Biochemist: The target is an N-acetyltransferase from Pseudonocardiaceae.

Target sequence: MQPVEINTGTWYLRQIRADSAIDDRPAITAAFNEAALKRYTPQFEIPDLAAAGEYVARRAAEWERDERYSWAIAEPVSGEMVGEVGLKDVDLHQAFANASCWTHPDWRGLGIMGVALRAVLRFGFGALDLHYIGYAHAASNTSSRRVAEKCGFTLDGRLRAAALVDGAREDVLVWSRLATDP

Starting minibinder: MKEFKSFEEFKREYADLIEALKEKNEKIVKINGGDFELSEKVFEKMNREMSLEDRIRILYSAYKVLKNF

Predicted starting complex, target first:
């Protein structure tokens, strides 16, 4: 589908971009080289602006293919990217997606993700007619656990020893919301 | 480790397992050799209130998560 913008009142959700008007590559590079993000997202190697450019291009192509819908969370005055929120593993025929998100380290502790993720959930259940949205995090990631709780997710279970975090195995908690949940 | 191209392919593989879980009252599901332990709340809900499709979606979400870890 074509990218859709979402105004949450405080933050706005827009396409992730790297062009003459908006360039998210520096924020993406800084975020994925910060210790906490590297610890919990080791699969994303974004050492420089060229790799961030590839990340931006991949996120755009995924919109077109209905594979993943990713938004930059933008500060409304500056337009600065303060995080990312999205729906991944999208299957519109099965009314299924998983949520994913990260907050830029300079913007954490401000309740941004609670606002942004709720808006994405409303879009997913309303506009996309999704029935199931999942969410998962390593057990030690207490910030992600708080996001799941604050956004009304139900704990479905745990994948035993599925994550390698700082060289140690830990469980992954798997959460969901259904369209029929209150 | 088996990779599924679609939800429908995954459903074909796991549909019999899901029906067996209901009959056997089991909380631990093997997904590609990994153990997925259902929470007590969801395990009870799966057996009473949850459609087959939603039960498959929970397992499919766990499968997708395993691919990323």
């Amino acid at each position: 589908m074509q990218p859709v913008e979402i105004n949450t009142g405080t933050w706005y959700l827009r396409q992730i971009r790297a062009d003459s008007a908006i360039d998210d590559r520096p924020a993406i590079t800084a975020a994925f080289n910060e210790a906490a993000l590297k610890r919990y997202t080791p699969q994303f190697e974004i050492p420089d602006l060229a790799a961030a450019g590839e990340y931006v291009a991949r996120r755009a192509a995924e919109w077109e293919r209905d594979e993943r819908y990713s938004w930059a969370i933008a500060e409304p005055v500056s337009g600065e990217m303060v995080g990312e929120v999205g729906l991944k593993d999208v299957d519109l025929h099965q009314a299924f997606a998983n949520a994913s998100c990260w907050t830029h380290p300079d913007w954490r502790g401000l309740g941004i993700m609670g606002v942004a993720l709720r808006a994405v959930l409303r879009f997913g259940f309303g506009a996309l007619d999704l029935h199931y949205i999942g969410y998962a995090h390593a057990a030690s990631n207490t910030s992600s656990r708080r996001v799941a709780e604050k956004c009304g997710f139900t704990l479905d279970g745990r994948l035993r020893a599925a994550a390698l975090v700082d060289g140690a195995r830990e469980d992954v908690l798997v959460w969901s919301r259904l369209a029929t949940d209150p | 480790m088996k990779e599924f191209k679609s939800f429908e392919e995954f459903k074909r593989e796991y549909a019999d397992l899901i029906e067996a879980l209901k009959e056997k009252n089991e909380k631990i599901v093997k997904i590609n050799g990994g153990d997925f332990e259902l929470s007590e709340k969801v395990f009870e809900k799966m057996n009473r209130e949850m459609s087959l499709e939603d039960r498959i979606r929970i397992l499919y979400s766990a499968y997708k998560v395993l691919k990323n870890f």

All the structures and binding effects we discuss are computed predictions, not experimental findings.

What happens to binding if we go with K64L in the binder?

Structural biologist: It is predicted to stay roughly unchanged. Lys64, on the binder's third helix, rests against the target's Asp89. Leucine keeps that contact and also reaches target Phe96. Elsewhere, binder Ser61 gains a hydrogen bond to target Tyr132, while binder Leu66 loses touch with target Leu159. The starting design remains our best so far, the incumbent.

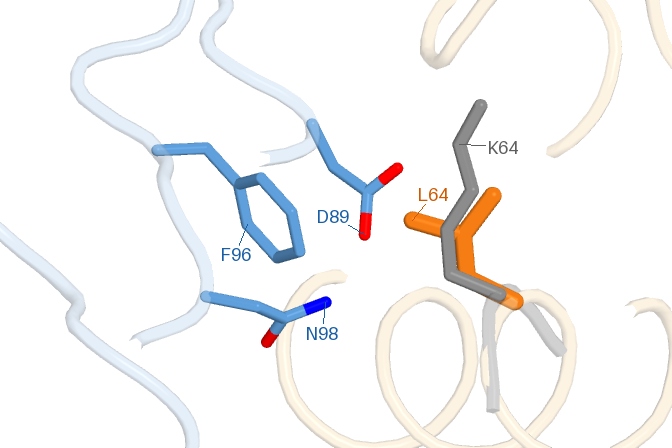
K64L beside target Asp89, Phe96 and Asn98, with the old side chain gray, the new one orange and target residues blue. In every panel, a dashed line is a polar contact in that particular model; some don't hold up in repeat predictions, and the text doesn't count them.

Biochemist: How do R57Q and A62V together alter the interaction?

Structural biologist: The modelled interaction is diminished, so neither stays. Both are on the third helix. Gln57 keeps arginine's hydrogen bond to the backbone of target Gln94 and its contacts with Phe96 and Tyr132, but loses His131. Val62 touches target Val174 as well as the Leu159 that alanine meets. Shorter reach at 57 or crowding at 62 could be responsible.

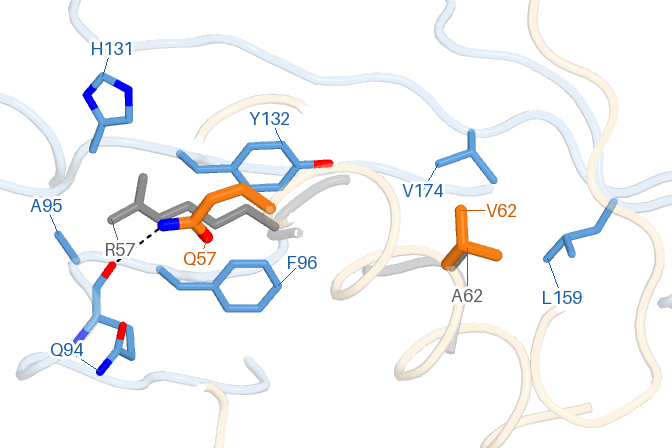
R57Q and A62V with target Gln94, Phe96, His131, Tyr132, Leu159 and Val174.

Biochemist: Is the mutant with I28V and D35S a stronger binder, a weaker one, or no different?

Structural biologist: No change is predicted, and the incumbent stands. On the first strand, Val28 settles against target Arg160, which isoleucine only grazes. On the second, Ser35 gives up aspartate's salt bridge to that arginine but keeps the hydrogen bond between their backbones, which may matter more.

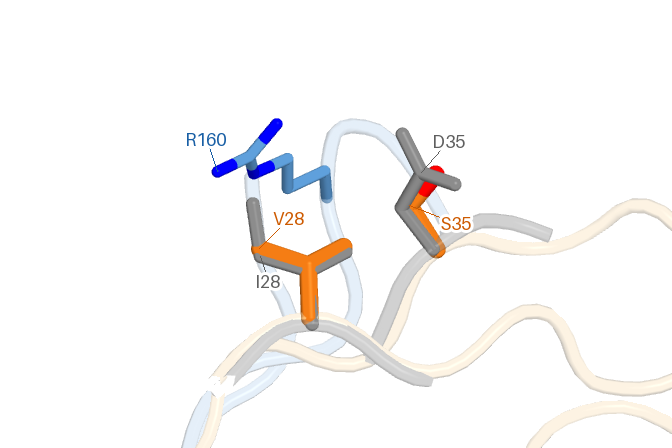
I28V and D35S around target Arg160.

Biochemist: What happens if we go with N68S?

Structural biologist: Nothing much, in the prediction, so Asn68 stays. Near the end of the third helix, it only brushes target Gln43 and Lys88, and serine brushes Gln43 alone. There seems little to lose here.

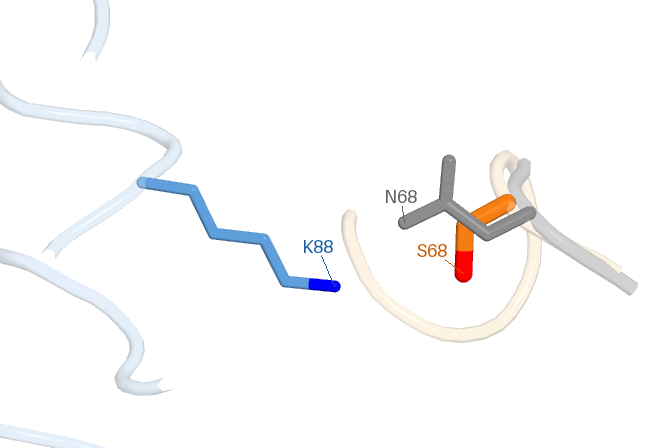
N68S near target Lys88.

Biochemist: Tell me how V42S with Y60I alters the interaction.

Structural biologist: It is predicted to be greatly diminished, and both are dropped. In the incumbent, Val42 on the second helix touches target Asp156, and Tyr60 on the third lies against target Phe96. Losing that packing may hurt, but the mutant cannot be placed reliably on the target, so its contacts are unknown.

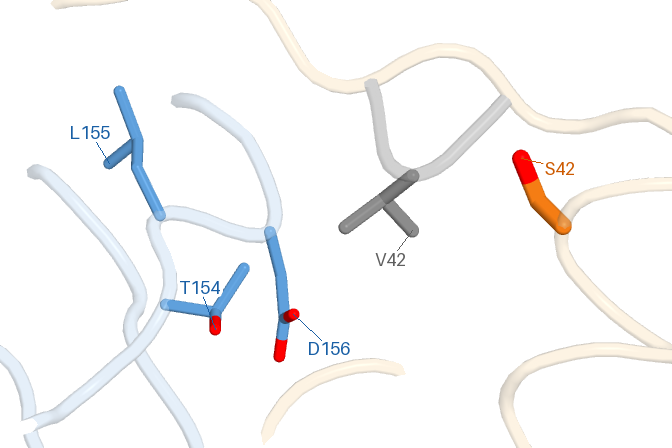
V42S overlaid on the incumbent's pose, beside target Thr154, Leu155 and Asp156.

Biochemist: Sort F36N with R57H for me: stronger, weaker or unchanged?

Structural biologist: Far weaker by prediction, so we keep the incumbent. Phe36, on the second strand, lies along target residues Asp156 through Leu159 and against Val174. Small, polar asparagine probably cannot cover that surface, and histidine may lack the reach of binder Arg57. With both changed and no dependable bound structure, I can't apportion blame.

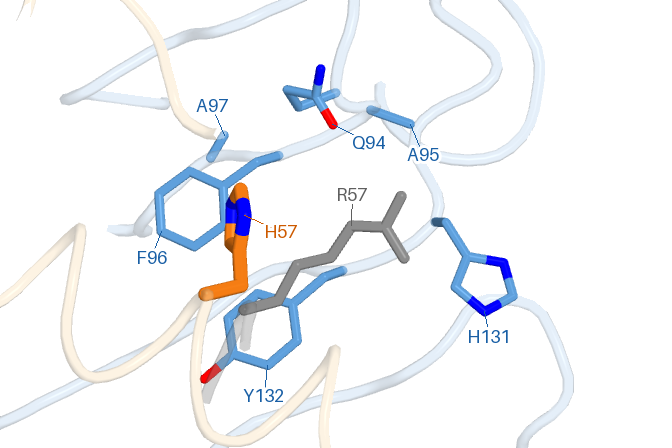
R57H overlaid on the incumbent's pose, near target Gln94, Phe96, His131 and Tyr132.

Biochemist: What does V42R do to binding?

Structural biologist: Predicted binding improves. Where valine simply touches target Asp156, arginine forms a salt bridge with it, lies against Thr154 and hydrogen-bonds to Ser176. A long, positive side chain appears to suit this acidic, polar patch. This mutant becomes the incumbent.

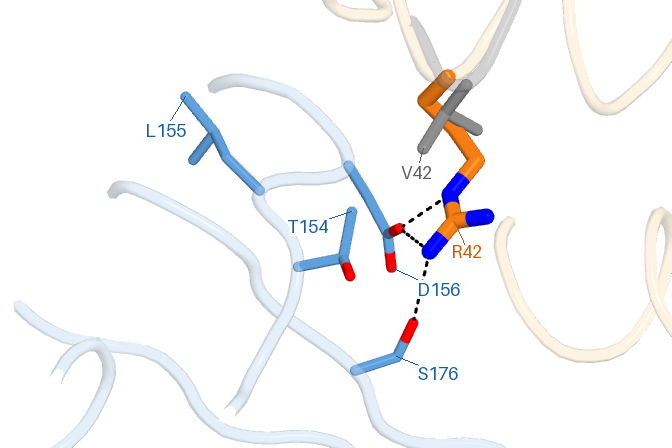
V42R with target Thr154, Leu155, Asp156 and Ser176.

Biochemist: How does adding K45R affect the interaction?

Structural biologist: It is diminished in the model. In the incumbent, Lys45 on the second helix makes a salt bridge with target Asp181, whereas arginine finds no lasting partner. The charge is the same, so side-chain geometry may be the difference. Lysine stays.

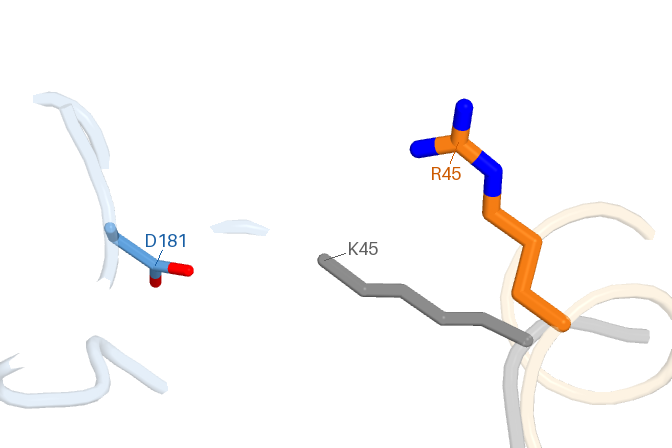
K45R near target Asp181.

Biochemist: Which bin does E37S belong in: stronger, weaker or no change?

Structural biologist: No change, as computed, and it isn't adopted. Glu37, on the second strand, leans on target Arg158 and forms salt bridges with it and Arg160. Serine retains only the backbone hydrogen bond to Arg158. As at binder position 35, strand pairing seems to count for more than charge.

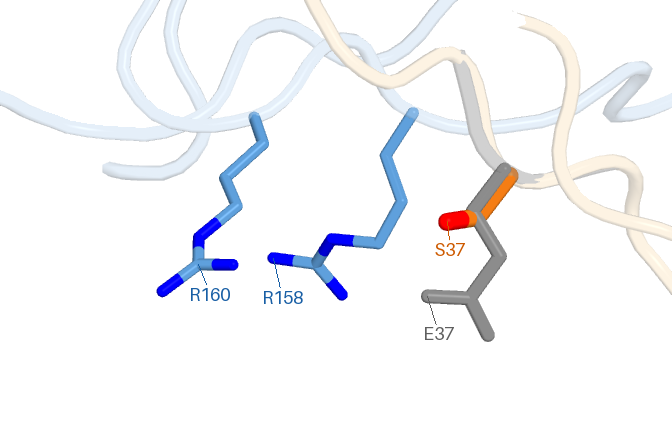
E37S beside target Arg158 and Arg160.

Biochemist: What happens with R42E and L66K together?

Structural biologist: Binding is expected to get much weaker, so both are rejected. Glu42 puts a negative charge beside target Asp156, replacing the salt bridge with likely repulsion. On the third helix, Lys66 only skims target Leu159 and Ala162, where leucine makes hydrophobic contact with Leu159. Binder Arg57 also loses its hold on target Gln94 and Phe96. Either mutation could contribute.

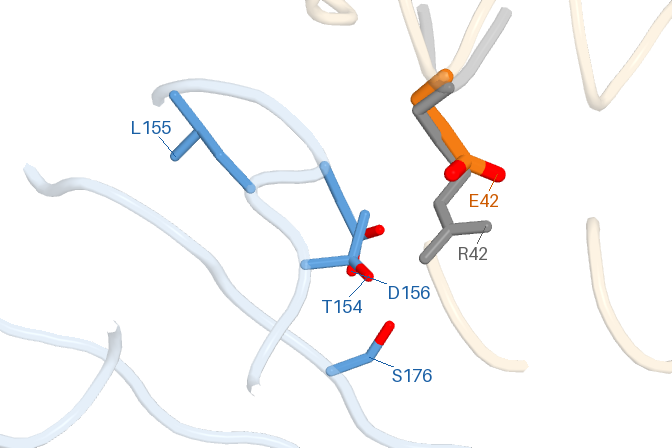
R42E with target Thr154, Leu155, Asp156 and Ser176.

Biochemist: How do F7Y and S39D change the interaction?

Structural biologist: They leave the predicted interaction essentially unaltered, and neither is kept. On the first helix, either aromatic ring meets target Gln94. In the loop after the second strand, Asp39 preserves the backbone pairing with target Asp156 but loses serine's hydrogen bond to the backbone of Leu155. Binder Lys45 also loses its salt bridge. The contacts don't explain why these losses are tolerated.

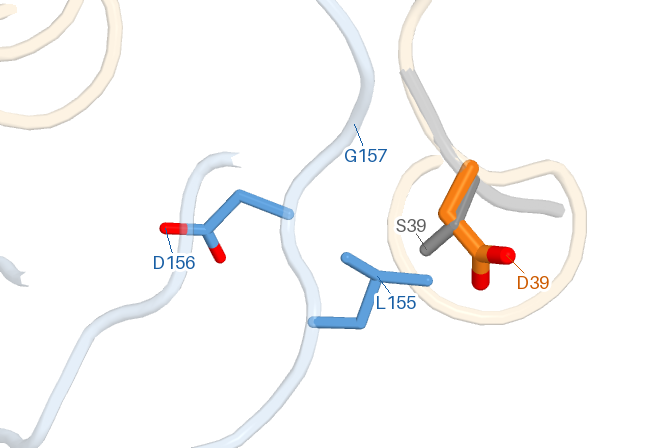
S39D beside target Leu155, Asp156 and Gly157.

Biochemist: With Arg42 in the binder, where does K64L fall: stronger, weaker or unchanged?

Structural biologist: Unchanged again, by prediction. Leucine adds target Phe96 to the existing Asp89 contact without evident benefit, so Lys64 remains.

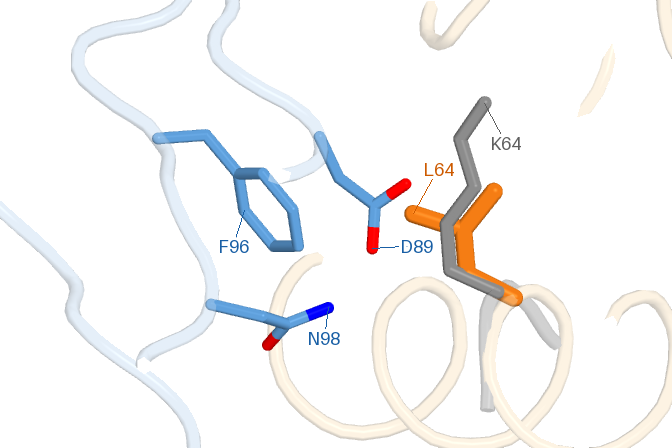
K64L with target Asp89, Phe96 and Asn98.

Biochemist: What if we go with F36M and S39H?

Structural biologist: Modelled binding gets far weaker, and the incumbent holds. No trustworthy arrangement of the complex emerges, so I can only reason from the old contacts. Flexible methionine may replace phenylalanine's flat ring poorly, and histidine may be too bulky where serine meets target Leu155 and Asp156.

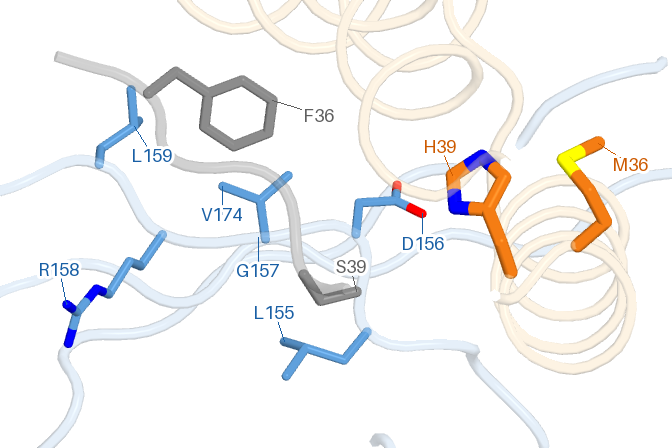
F36M and S39H overlaid on the incumbent's pose, with target Leu155 through Leu159 and Val174.

Biochemist: How is the interaction altered by G34I with S39T?

Structural biologist: It is predicted to be enhanced, making this the new incumbent. Gly34, on the second strand, has no stable target contact, while isoleucine reaches target Leu159. Thr39 keeps serine's hydrogen bonds to target Leu155 and Asp156. Binder Lys67 gains a salt bridge with target Asp89, and binder Phe69 meets target His137.

There are losses too: binder Phe36, Arg42 and Val65 let go of target Asp156, Ser176 and Leu159, respectively. The hydrophobic contact at 34 is a plausible source of the gain, but neither mutation appears alone.

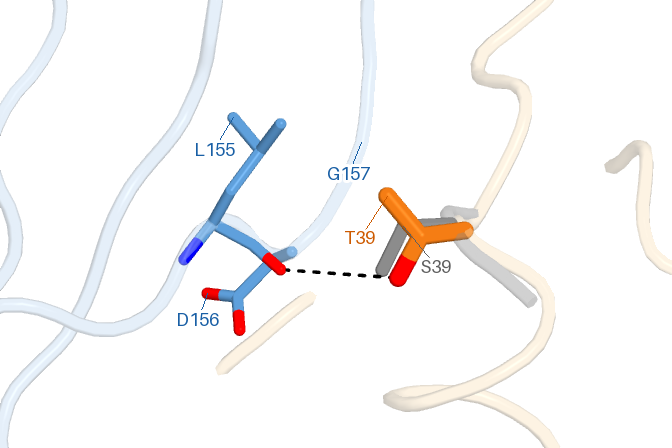
S39T beside target Leu155, Asp156 and Gly157.

Biochemist: And K64L combined with N68S: stronger, weaker or no change?

Structural biologist: No change is expected, so neither is carried forward. Leu64 again adds target Phe96, and Ser68 just grazes target Gln43. Binder Val65 regains target Leu159, binder Phe69 trades target His137 for Ala162, and the salt bridge from binder Lys67 disappears. These shifts may cancel out.

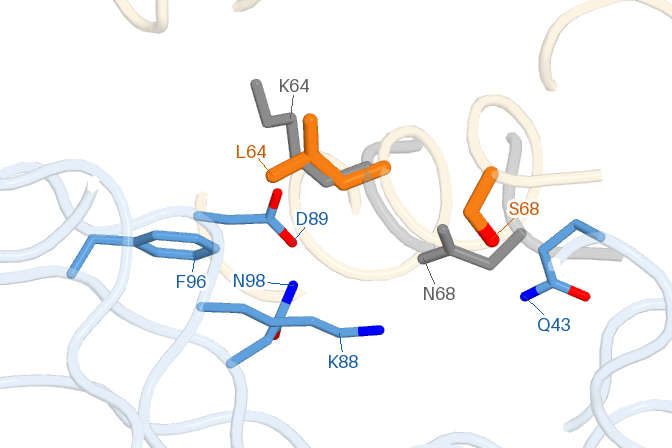
K64L and N68S with target Gln43, Lys88, Asp89, Phe96 and Asn98.

Biochemist: Which design comes out best overall?

Structural biologist: The one carrying G34I, S39T and V42R. It is predicted to bind far better than the start, and its interface is modelled with confidence.

Final sequence: MKEFKSFEEFKREYADLIEALKEKNEKIVKINGIDFELTEKRFEKMNREMSLEDRIRILYSAYKVLKNF

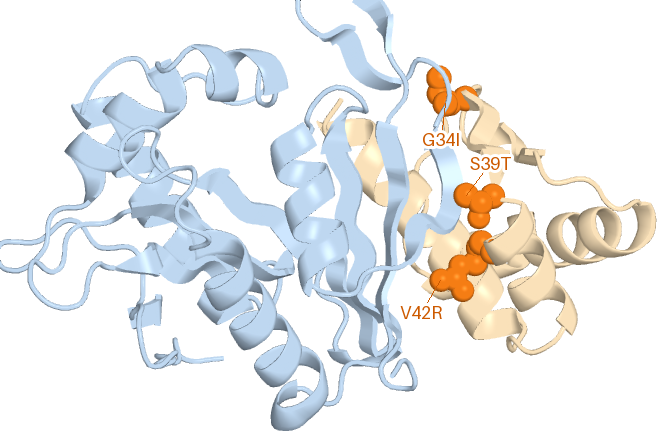
The final complex, with the target pale blue, the binder pale orange and the side chains from G34I, S39T and V42R as orange spheres.

Biochemist: So what does this target want from a binder?

Structural biologist: The predictions favor a strand and loop whose backbone, at binder positions 35, 37 and 39, pairs with target Arg160, Arg158 and Asp156. The acidic side chains at 35 and 37 each look replaceable. The preferred design has phenylalanine at 36, hydrophobic isoleucine at 34 and a small hydroxyl-bearing residue at 39, though that evidence comes from paired mutations. The clearest single gain is arginine at 42, facing target Asp156, and lysine is preferred to arginine at 45.

Along the binder's third helix, Arg57, Tyr60 and Ser61 cover the target's aromatic patch of Phe96 and Tyr132, while nonpolar Ala62 and Leu66 meet target Leu159. Leucine at 64 and serine at 68 offer no predicted advantage.

The predictions disfavor the paired mutants that replace binder Phe36, shorten Arg57, combine Ser42 with Ile60, or put an acid at 42 along with a charge at 66.